# Nanobody edits against UPF0235 protein DRH37_04175

A histidine on a β-strand marks this site on the target, UPF0235 protein DRH37_04175, with isoleucines beside it and a helix nearby. The binder is a nanobody (VHH). All structures and binding effects here are computed, and only experiments could confirm them.

Target sequence: MSEDLQTIIHIRVLPRASRNEIVCSDDGTIRVKLTAPPVGGRANKALQKLLAARLGVPKRHVEIVSGERSRGKSIRVRGLTEKEIRTRLVQPGVHP

Starting nanobody: QVKLEESGGGSVQTGGSLRLTCAASGRTSSLFIMGWFRQAPGKEREFVSGITRSGGVLGYADSVKGRFTISRDNAKNTVDLQMNSLKPEDTAIYYCAARRRGFITNDGEGVDYWGQGTQVTVSS

Predicted starting complex, target first:
């Protein structure tokens, strides 16, 4: 895959959850549960960190491109295909 | 089935503006993302911008940031691309694209529906 590959995913953040969790529904909807409250940049940093860790990429490859103050957010991921992103988001702690 | 039809293309001088519209017909309620790709002569098709049904903008290609604005009207089933401060390098065929999933790649892999394209030509 090209290192220029960029995939933008749309997610929904569910704050104040009991644990951090990523759920991908059959229709392709991705919900990200965060323990953090939905307050400003802290929730956004927590989201970026969680996604980067789960996807196995550097944090700089995960960028919030819209929805900074919204539960519906668009995230740019560099260097992974859609299939790789979906696989890694569903299988916690496993990176091919 | 979904059909996508682009309009608003044409020729303008450098610095000019154009507004592209893509109208979707058919089973449009399933279209999560609508957006635009473009293909310049001799180049591969590239992502320009996209927008979700809820109005979430999926970013812009670096080469068009600050000059192009995407918007979507769910009542009309249209997506628009306002293109300002046009440059010769914006010359391309612009394609409307739609996806039923909340993913879009910059190479267009997995796009569910494509329009026929509309030519934009920017002269010096």
């Amino acid at each position: 895959m090209s290192e220029d590959l960029q995939t933008i995913i749309h997610i929904r953040v569910l704050p104040r959850a009991s644990r951090n969790e990523i759920v991908c529904s059959d229709d392709g909807t991705i919900r990200v549960k965060l323990t953090a409250p939905p307050v400003g940049g802290r929730a956004n940093k927590a989201l970026q960190k969680l996604l980067a860790a789960r996807l196995g990429v550097p944090k700089r490859h995960v960028e919030i491109v819209s929805g900074e103050r919204s539960r519906g957010k668009s995230i740019r991921v560099r260097g992974l295909t859609e299939k790789e992103i979906r696989t890694r988001l569903v299988q916690p702690g496993v990176h091919p | 089935q979904v059909k996508l039809e682009e309009s608003g293309g044409g020729s303008v001088q450098t610095g000019g503006s154009l507004r592209l519209t893509c109208a979707a017909s058919g089973r449009t309620s399933s279209l999560f993302i609508m957006g635009w790709f473009r293909q310049a002569p001799g180049k591969e098709r590239e992502f320009v911008s996209g927008i979700t049904r809820s109005g979430g903008v999926l970013g812009y290609a670096d080469s068009v940031k600050g000059r192009f604005t995407i918007s979507r009207d769910n009542a009309k089933n249209t997506v628009d691309l306002q293109m300002n401060s046009l440059k010769p390098e914006d010359t391309a065929i612009y394609y409307c694209a739609a996806r039923r999933r909340g993913f879009i790649t910059n190479d267009g892999e997995g796009v569910d529906y494509w329009g026929q394209g509309t030519q934009v030509t920017v002269s010096s």

Numbering runs sequentially along each chain and follows no antibody scheme. Each mutant is built on and compared with the working design, the best so far. Edits are always in the binder.

## 1. T52V/V57L

Q: Do the predictions advise avoiding T52V/V57L?

A: No, it boosts predicted binding and becomes the working design. Both edits lie in CDR2. V52 rests against target H10, as the threonine did. L57 keeps a backbone hydrogen bond to target S66, adds one to S74 and leans on S66. More nonpolar surface may improve the fit, but neither edit can be credited alone.

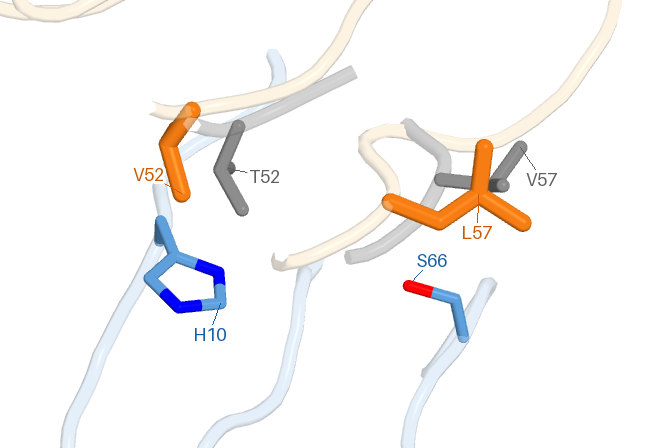
T52V and V57L near target H10 and S66, with old side chains gray, new ones orange and target residues blue. Only one of the repeated predictions is pictured each time, with dashes for its possible hydrogen bonds; only those that persist from model to model count as bonds in the text.

## 2. F103N/T105N

Q: Is the predicted effect of F103N/T105N positive, negative or null?

A: Strongly negative, and the mutant cannot be placed reliably. In CDR3, F103 sits among target T7, I9, I30, E82, I85 and R86, while T105 touches T7. Small, polar asparagine probably suits this partly greasy pocket poorly, though either edit could contribute.

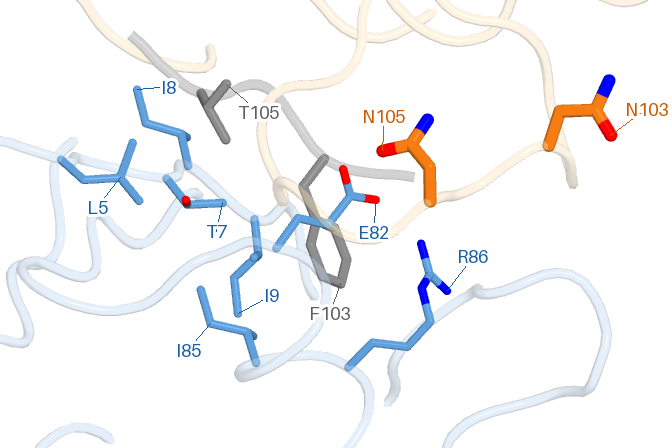
F103N/T105N laid onto the working design's pose, near target T7, I9, E82, I85 and R86.

## 3. R101W

Q: Does R101W make the modelled binding weaker?

A: Yes, much weaker, with no dependable pose. R101 in CDR3 hydrogen-bonds to the backbone of target D26 and D27 and lies against D27, although it is near the like charge of R86. Tryptophan removes that repulsion, but may be too bulky and rigid for this polar spot.

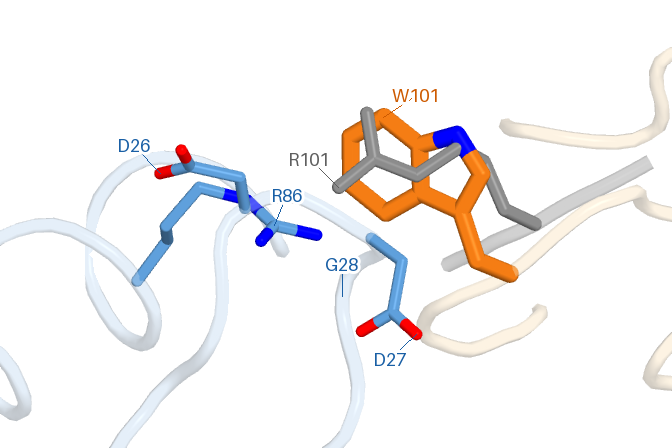
R101W near target D26, D27, G28 and R86.

## 4. F103G

Q: Is F103G expected to increase affinity?

A: No; a decrease is expected. The ring's contacts between strand and helix vanish, leaving a backbone hydrogen bond to target E82. Binder R99 now presses on E82, and T105 shifts to touch L5 and hydrogen-bond to T7, but F47 loses target I8 and L57 no longer leans on S66. The rearrangement apparently cannot make up for an empty pocket.

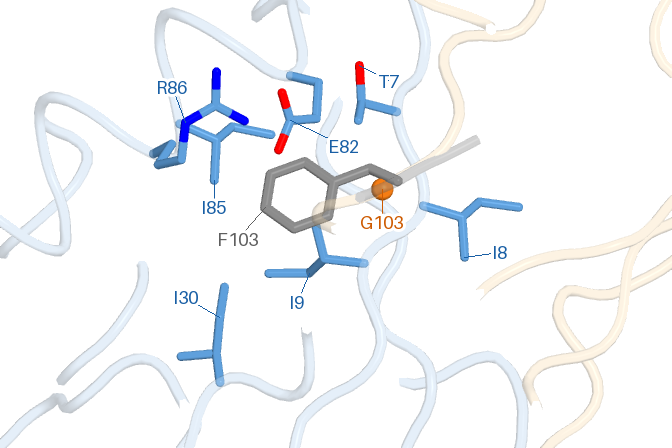
F103G near target T7, I9, I30, E82, I85 and R86.

## 5. N106Y

Q: Should N106Y be avoided?

A: Yes, predicted binding drops. N106 in CDR3 hydrogen-bonds to the backbone of target D4 and Q6 and touches L5 and Q6. Tyrosine keeps the backbone-to-backbone bond with Q6 and rests on Q6, I8 and R76, but loses the side-chain bonds. Elsewhere, binder F32 gains contact with H10 and L57 stops leaning on S66. The amide's grip on exposed backbone seems worth more than the ring's new contacts.

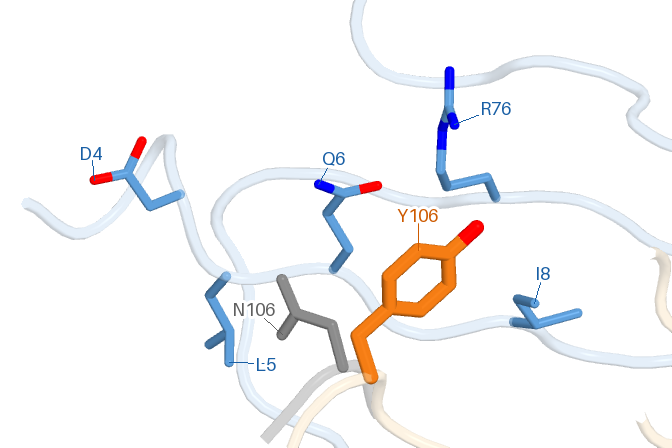
N106Y near target D4, L5, Q6, I8 and R76.

## 6. G56Y

Q: How does G56Y rate for predicted affinity?

A: Very negative, most likely, and its placement is uncertain. G56 in CDR2 only grazes target H10, so lost contacts explain little. There may be no room for a ring, or the loop may need a backbone shape that glycine adopts most easily.

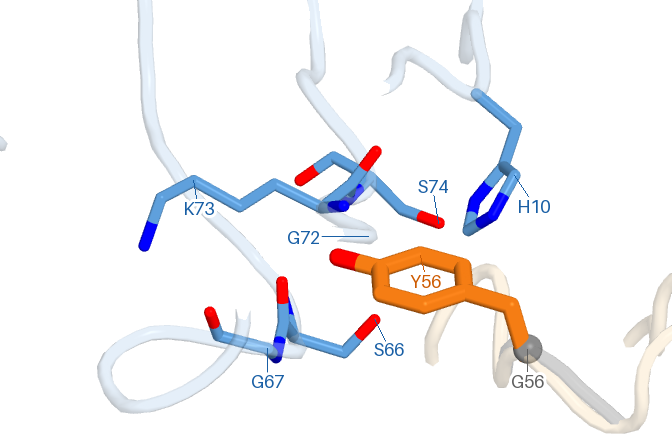
G56Y laid onto the working design's pose, near target H10, S66 and S74.

## 7. L57I/T105P

Q: Is L57I/T105P predicted to make a weaker binder?

A: Yes, far weaker, and no convincing complex emerges. L57 meets target S66 and S74, and T105 meets T7. Isoleucine branches closer to the backbone, while proline could distort the stretch of CDR3 that pairs with target Q6 and I8. The two effects cannot be separated.

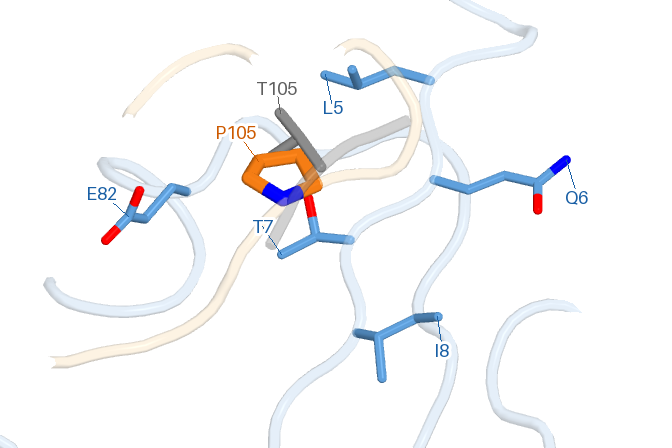
T105P laid onto the working design's pose, near target L5, Q6, T7 and I8.

## 8. N106F

Q: Is higher affinity expected from N106F?

A: No; a large decrease is expected, with no trustworthy pose. Like tyrosine, phenylalanine cannot reproduce the amide's bonds to the backbone of target D4 and Q6. The contacts do not explain why it fares worse than tyrosine.

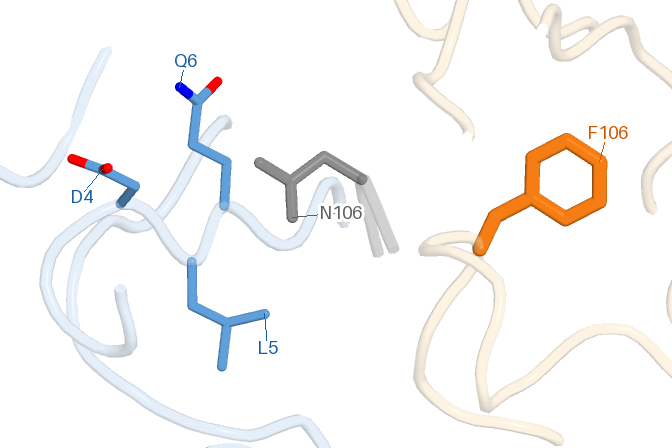
N106F laid onto the working design's pose, near target D4, L5 and Q6.

## 9. L58M/R99K

Q: Is L58M/R99K one to avoid?

A: Yes, computed binding falls steeply and the pose is unresolved. L58 in CDR2 lies against target I8, and R99 in CDR3 forms a salt bridge with E82. The edits preserve nonpolar character and positive charge, so shape or reach may matter, but which edit does the harm is unknown.

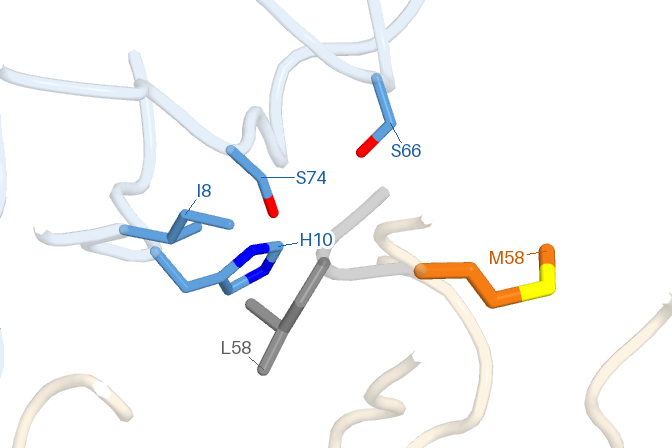
L58M laid onto the working design's pose, near target I8, H10, S66 and S74.

## 10. L58E

Q: Does L58E rate as positive, negative or null?

A: Sharply negative for predicted affinity, without a reliable pose. A carboxylate replaces the leucine covering target I8. Burying a charge against a hydrocarbon side chain is costly, which probably accounts for the loss.

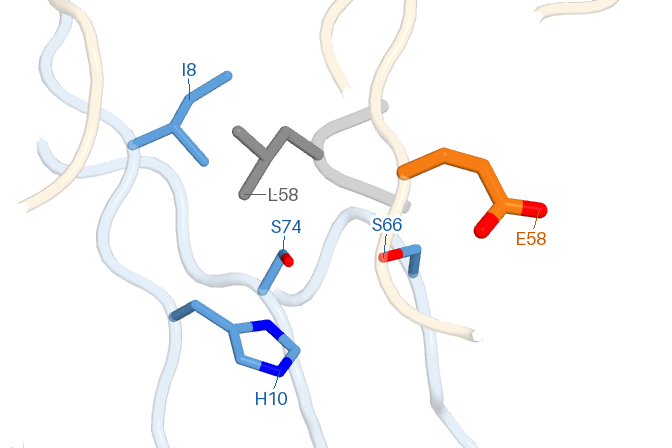
L58E laid onto the working design's pose, near target I8, H10, S66 and S74.

## 11. V52S/F103Y

Q: Does V52S/F103Y weaken predicted binding?

A: Yes, greatly, and the binder finds no settled position. Serine offers target H10 less surface than valine, and tyrosine brings a hydroxyl to the pocket lined by I9 and I85. Either could be responsible.

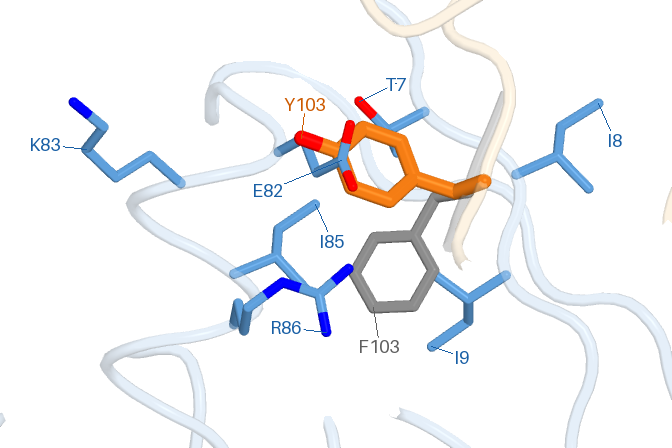
F103Y from V52S/F103Y, laid onto the working design's pose near target I9, E82, I85 and R86.

## 12. F103Y/N106Y

Q: Is F103Y/N106Y expected to raise affinity?

A: No; a steep decline is expected, and the pose is uncertain. N106Y alone gave up the amide's bonds to target D4 and Q6 but still docked. The further decline suggests that the hydroxyl at binder position 103 adds harm, at least in this combination.

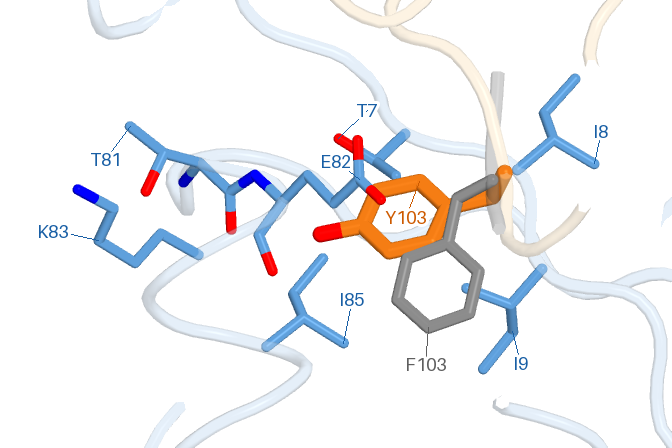
F103Y from F103Y/N106Y, laid onto the working design's pose near target T7, I9, E82 and I85.

## 13. V52T/R101H

Q: Should V52T/R101H be avoided?

A: Not necessarily; it is predicted to be about neutral, so the working design stays. The restored threonine still touches target H10. H101 gives up arginine's contacts with D26 and D27, but rests on R86 without the like-charge pairing. Those changes may offset each other, which would make bulk a likelier problem for R101W than lost hydrogen bonds.

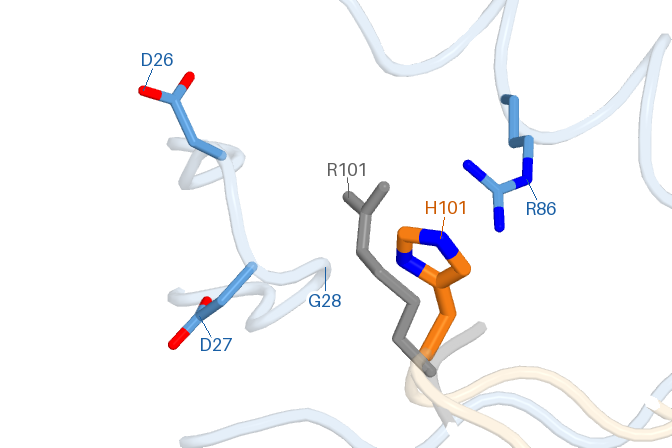
R101H near target D26, D27, G28 and R86.

## 14. L58P

Q: How does L58P rate for modelled affinity?

A: Heavily negative, with no credible pose. Proline is nonpolar but may not reach target I8 as leucine does. It also constrains the backbone next to binder L57, which bonds to target S66 and S74.

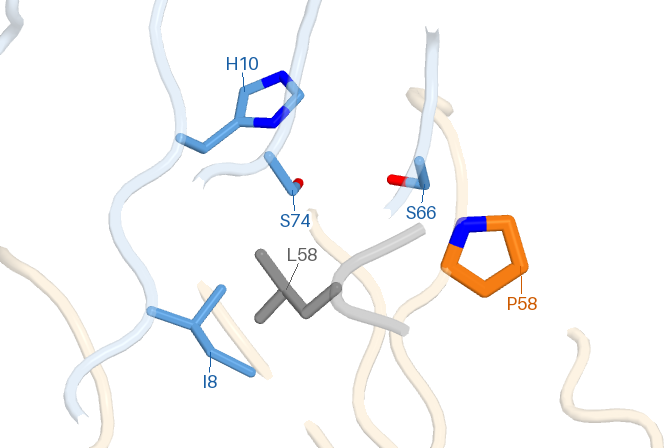
L58P laid onto the working design's pose, near target I8, H10, S66 and S74.

## 15. F32D/F103Y

Q: Does F32D/F103Y make a weaker binder?

A: Yes, a far weaker one is predicted, and it cannot be docked with confidence. F32 in CDR1 has no consistent target contact in the working design, though it might support the binder's loops. F103Y again alters the ring beside target I9 and I85. Every mutant carrying it has fared badly, but each has had another edit too.

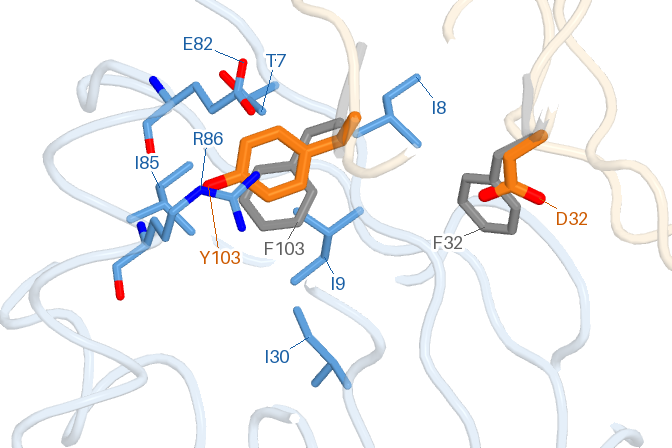
F32D/F103Y laid onto the working design's pose, near target I9, I30, E82, I85 and R86.

## 16. G102N

Q: Is G102N expected to increase affinity?

A: Yes, an increase is expected, and this becomes the working design. G102 in CDR3 only brushed target E82, whereas asparagine hydrogen-bonds to the backbone of H10 and G28 and rests against H10. Binder F32 gains contact with G28 and T29, and R101 with R86, while F103 loses I30. The amide probably helps by linking neighboring target strands.

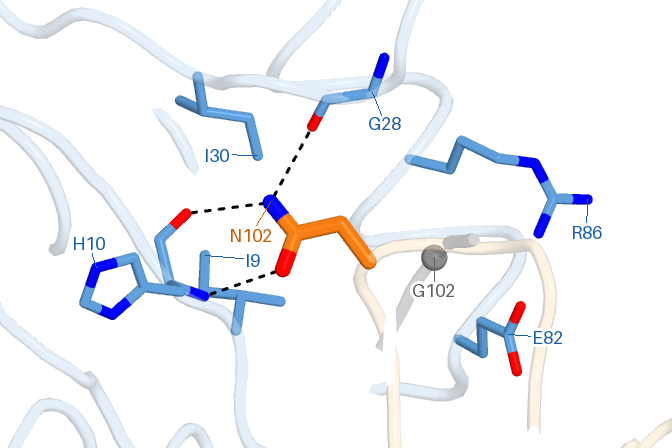
G102N near target H10, G28, I30 and E82.

## 17. G56K

Q: Do the predictions advise avoiding G56K?

A: Yes, predicted binding drops sharply and no reliable pose remains. Lysine replaces the glycine that skims target H10. Nearby target K73 might repel it, but the similar result with uncharged tyrosine points more toward crowding or backbone shape.

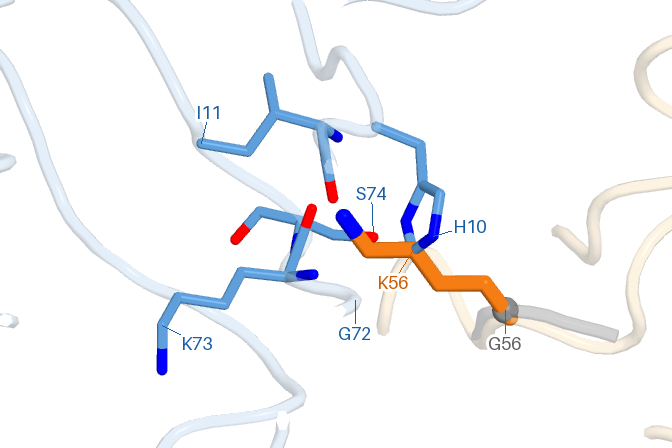
G56K laid onto the working design's pose, near target H10, K73 and S74.

## The best design

The best design carries T52V/V57L/G102N. It is predicted to bind far better than the starting nanobody, and its modelled interface is moderately confident.

Final sequence: QVKLEESGGGSVQTGGSLRLTCAASGRTSSLFIMGWFRQAPGKEREFVSGIVRSGGLLGYADSVKGRFTISRDNAKNTVDLQMNSLKPEDTAIYYCAARRRNFITNDGEGVDYWGQGTQVTVSS

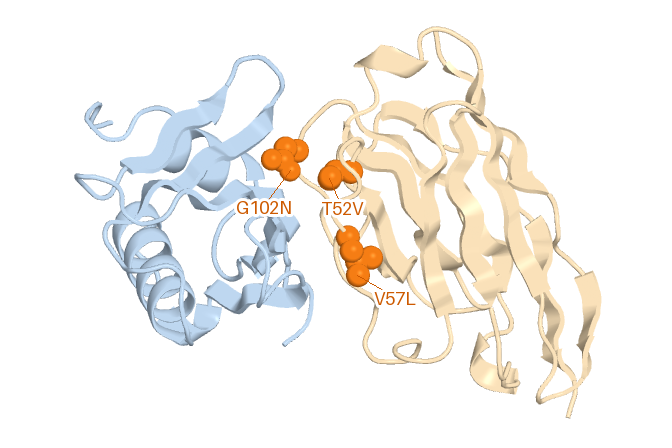
The final complex, with the target pale blue, the binder pale orange and the side chains that differ from the start as orange spheres.

## What this target wants

The predictions favor a CDR3 that runs along the target's strand, with I104 and N106 pairing backbone to backbone with target I8 and Q6. They favor phenylalanine at binder position 103, between target I9 and the helix bearing I85. Asparagines at 102 and 106 supply small amides that bond to target backbone at H10 and G28, and at D4 and Q6. Binder R99 provides a salt bridge to target E82, while position 101 appears to accept arginine or histidine.

In CDR2, the predictions favor leucine at 58, covering target I8 alongside framework F47, glycine at 56, and the V52/L57 pair against target H10 and S66.

They disfavor emptying the pocket at 103, aromatic rings at 106, tryptophan at 101, large side chains at 56, and glutamate or proline at 58. Polar replacements at 103 and changes at 99 or 105 also look risky, though these appear only alongside other edits.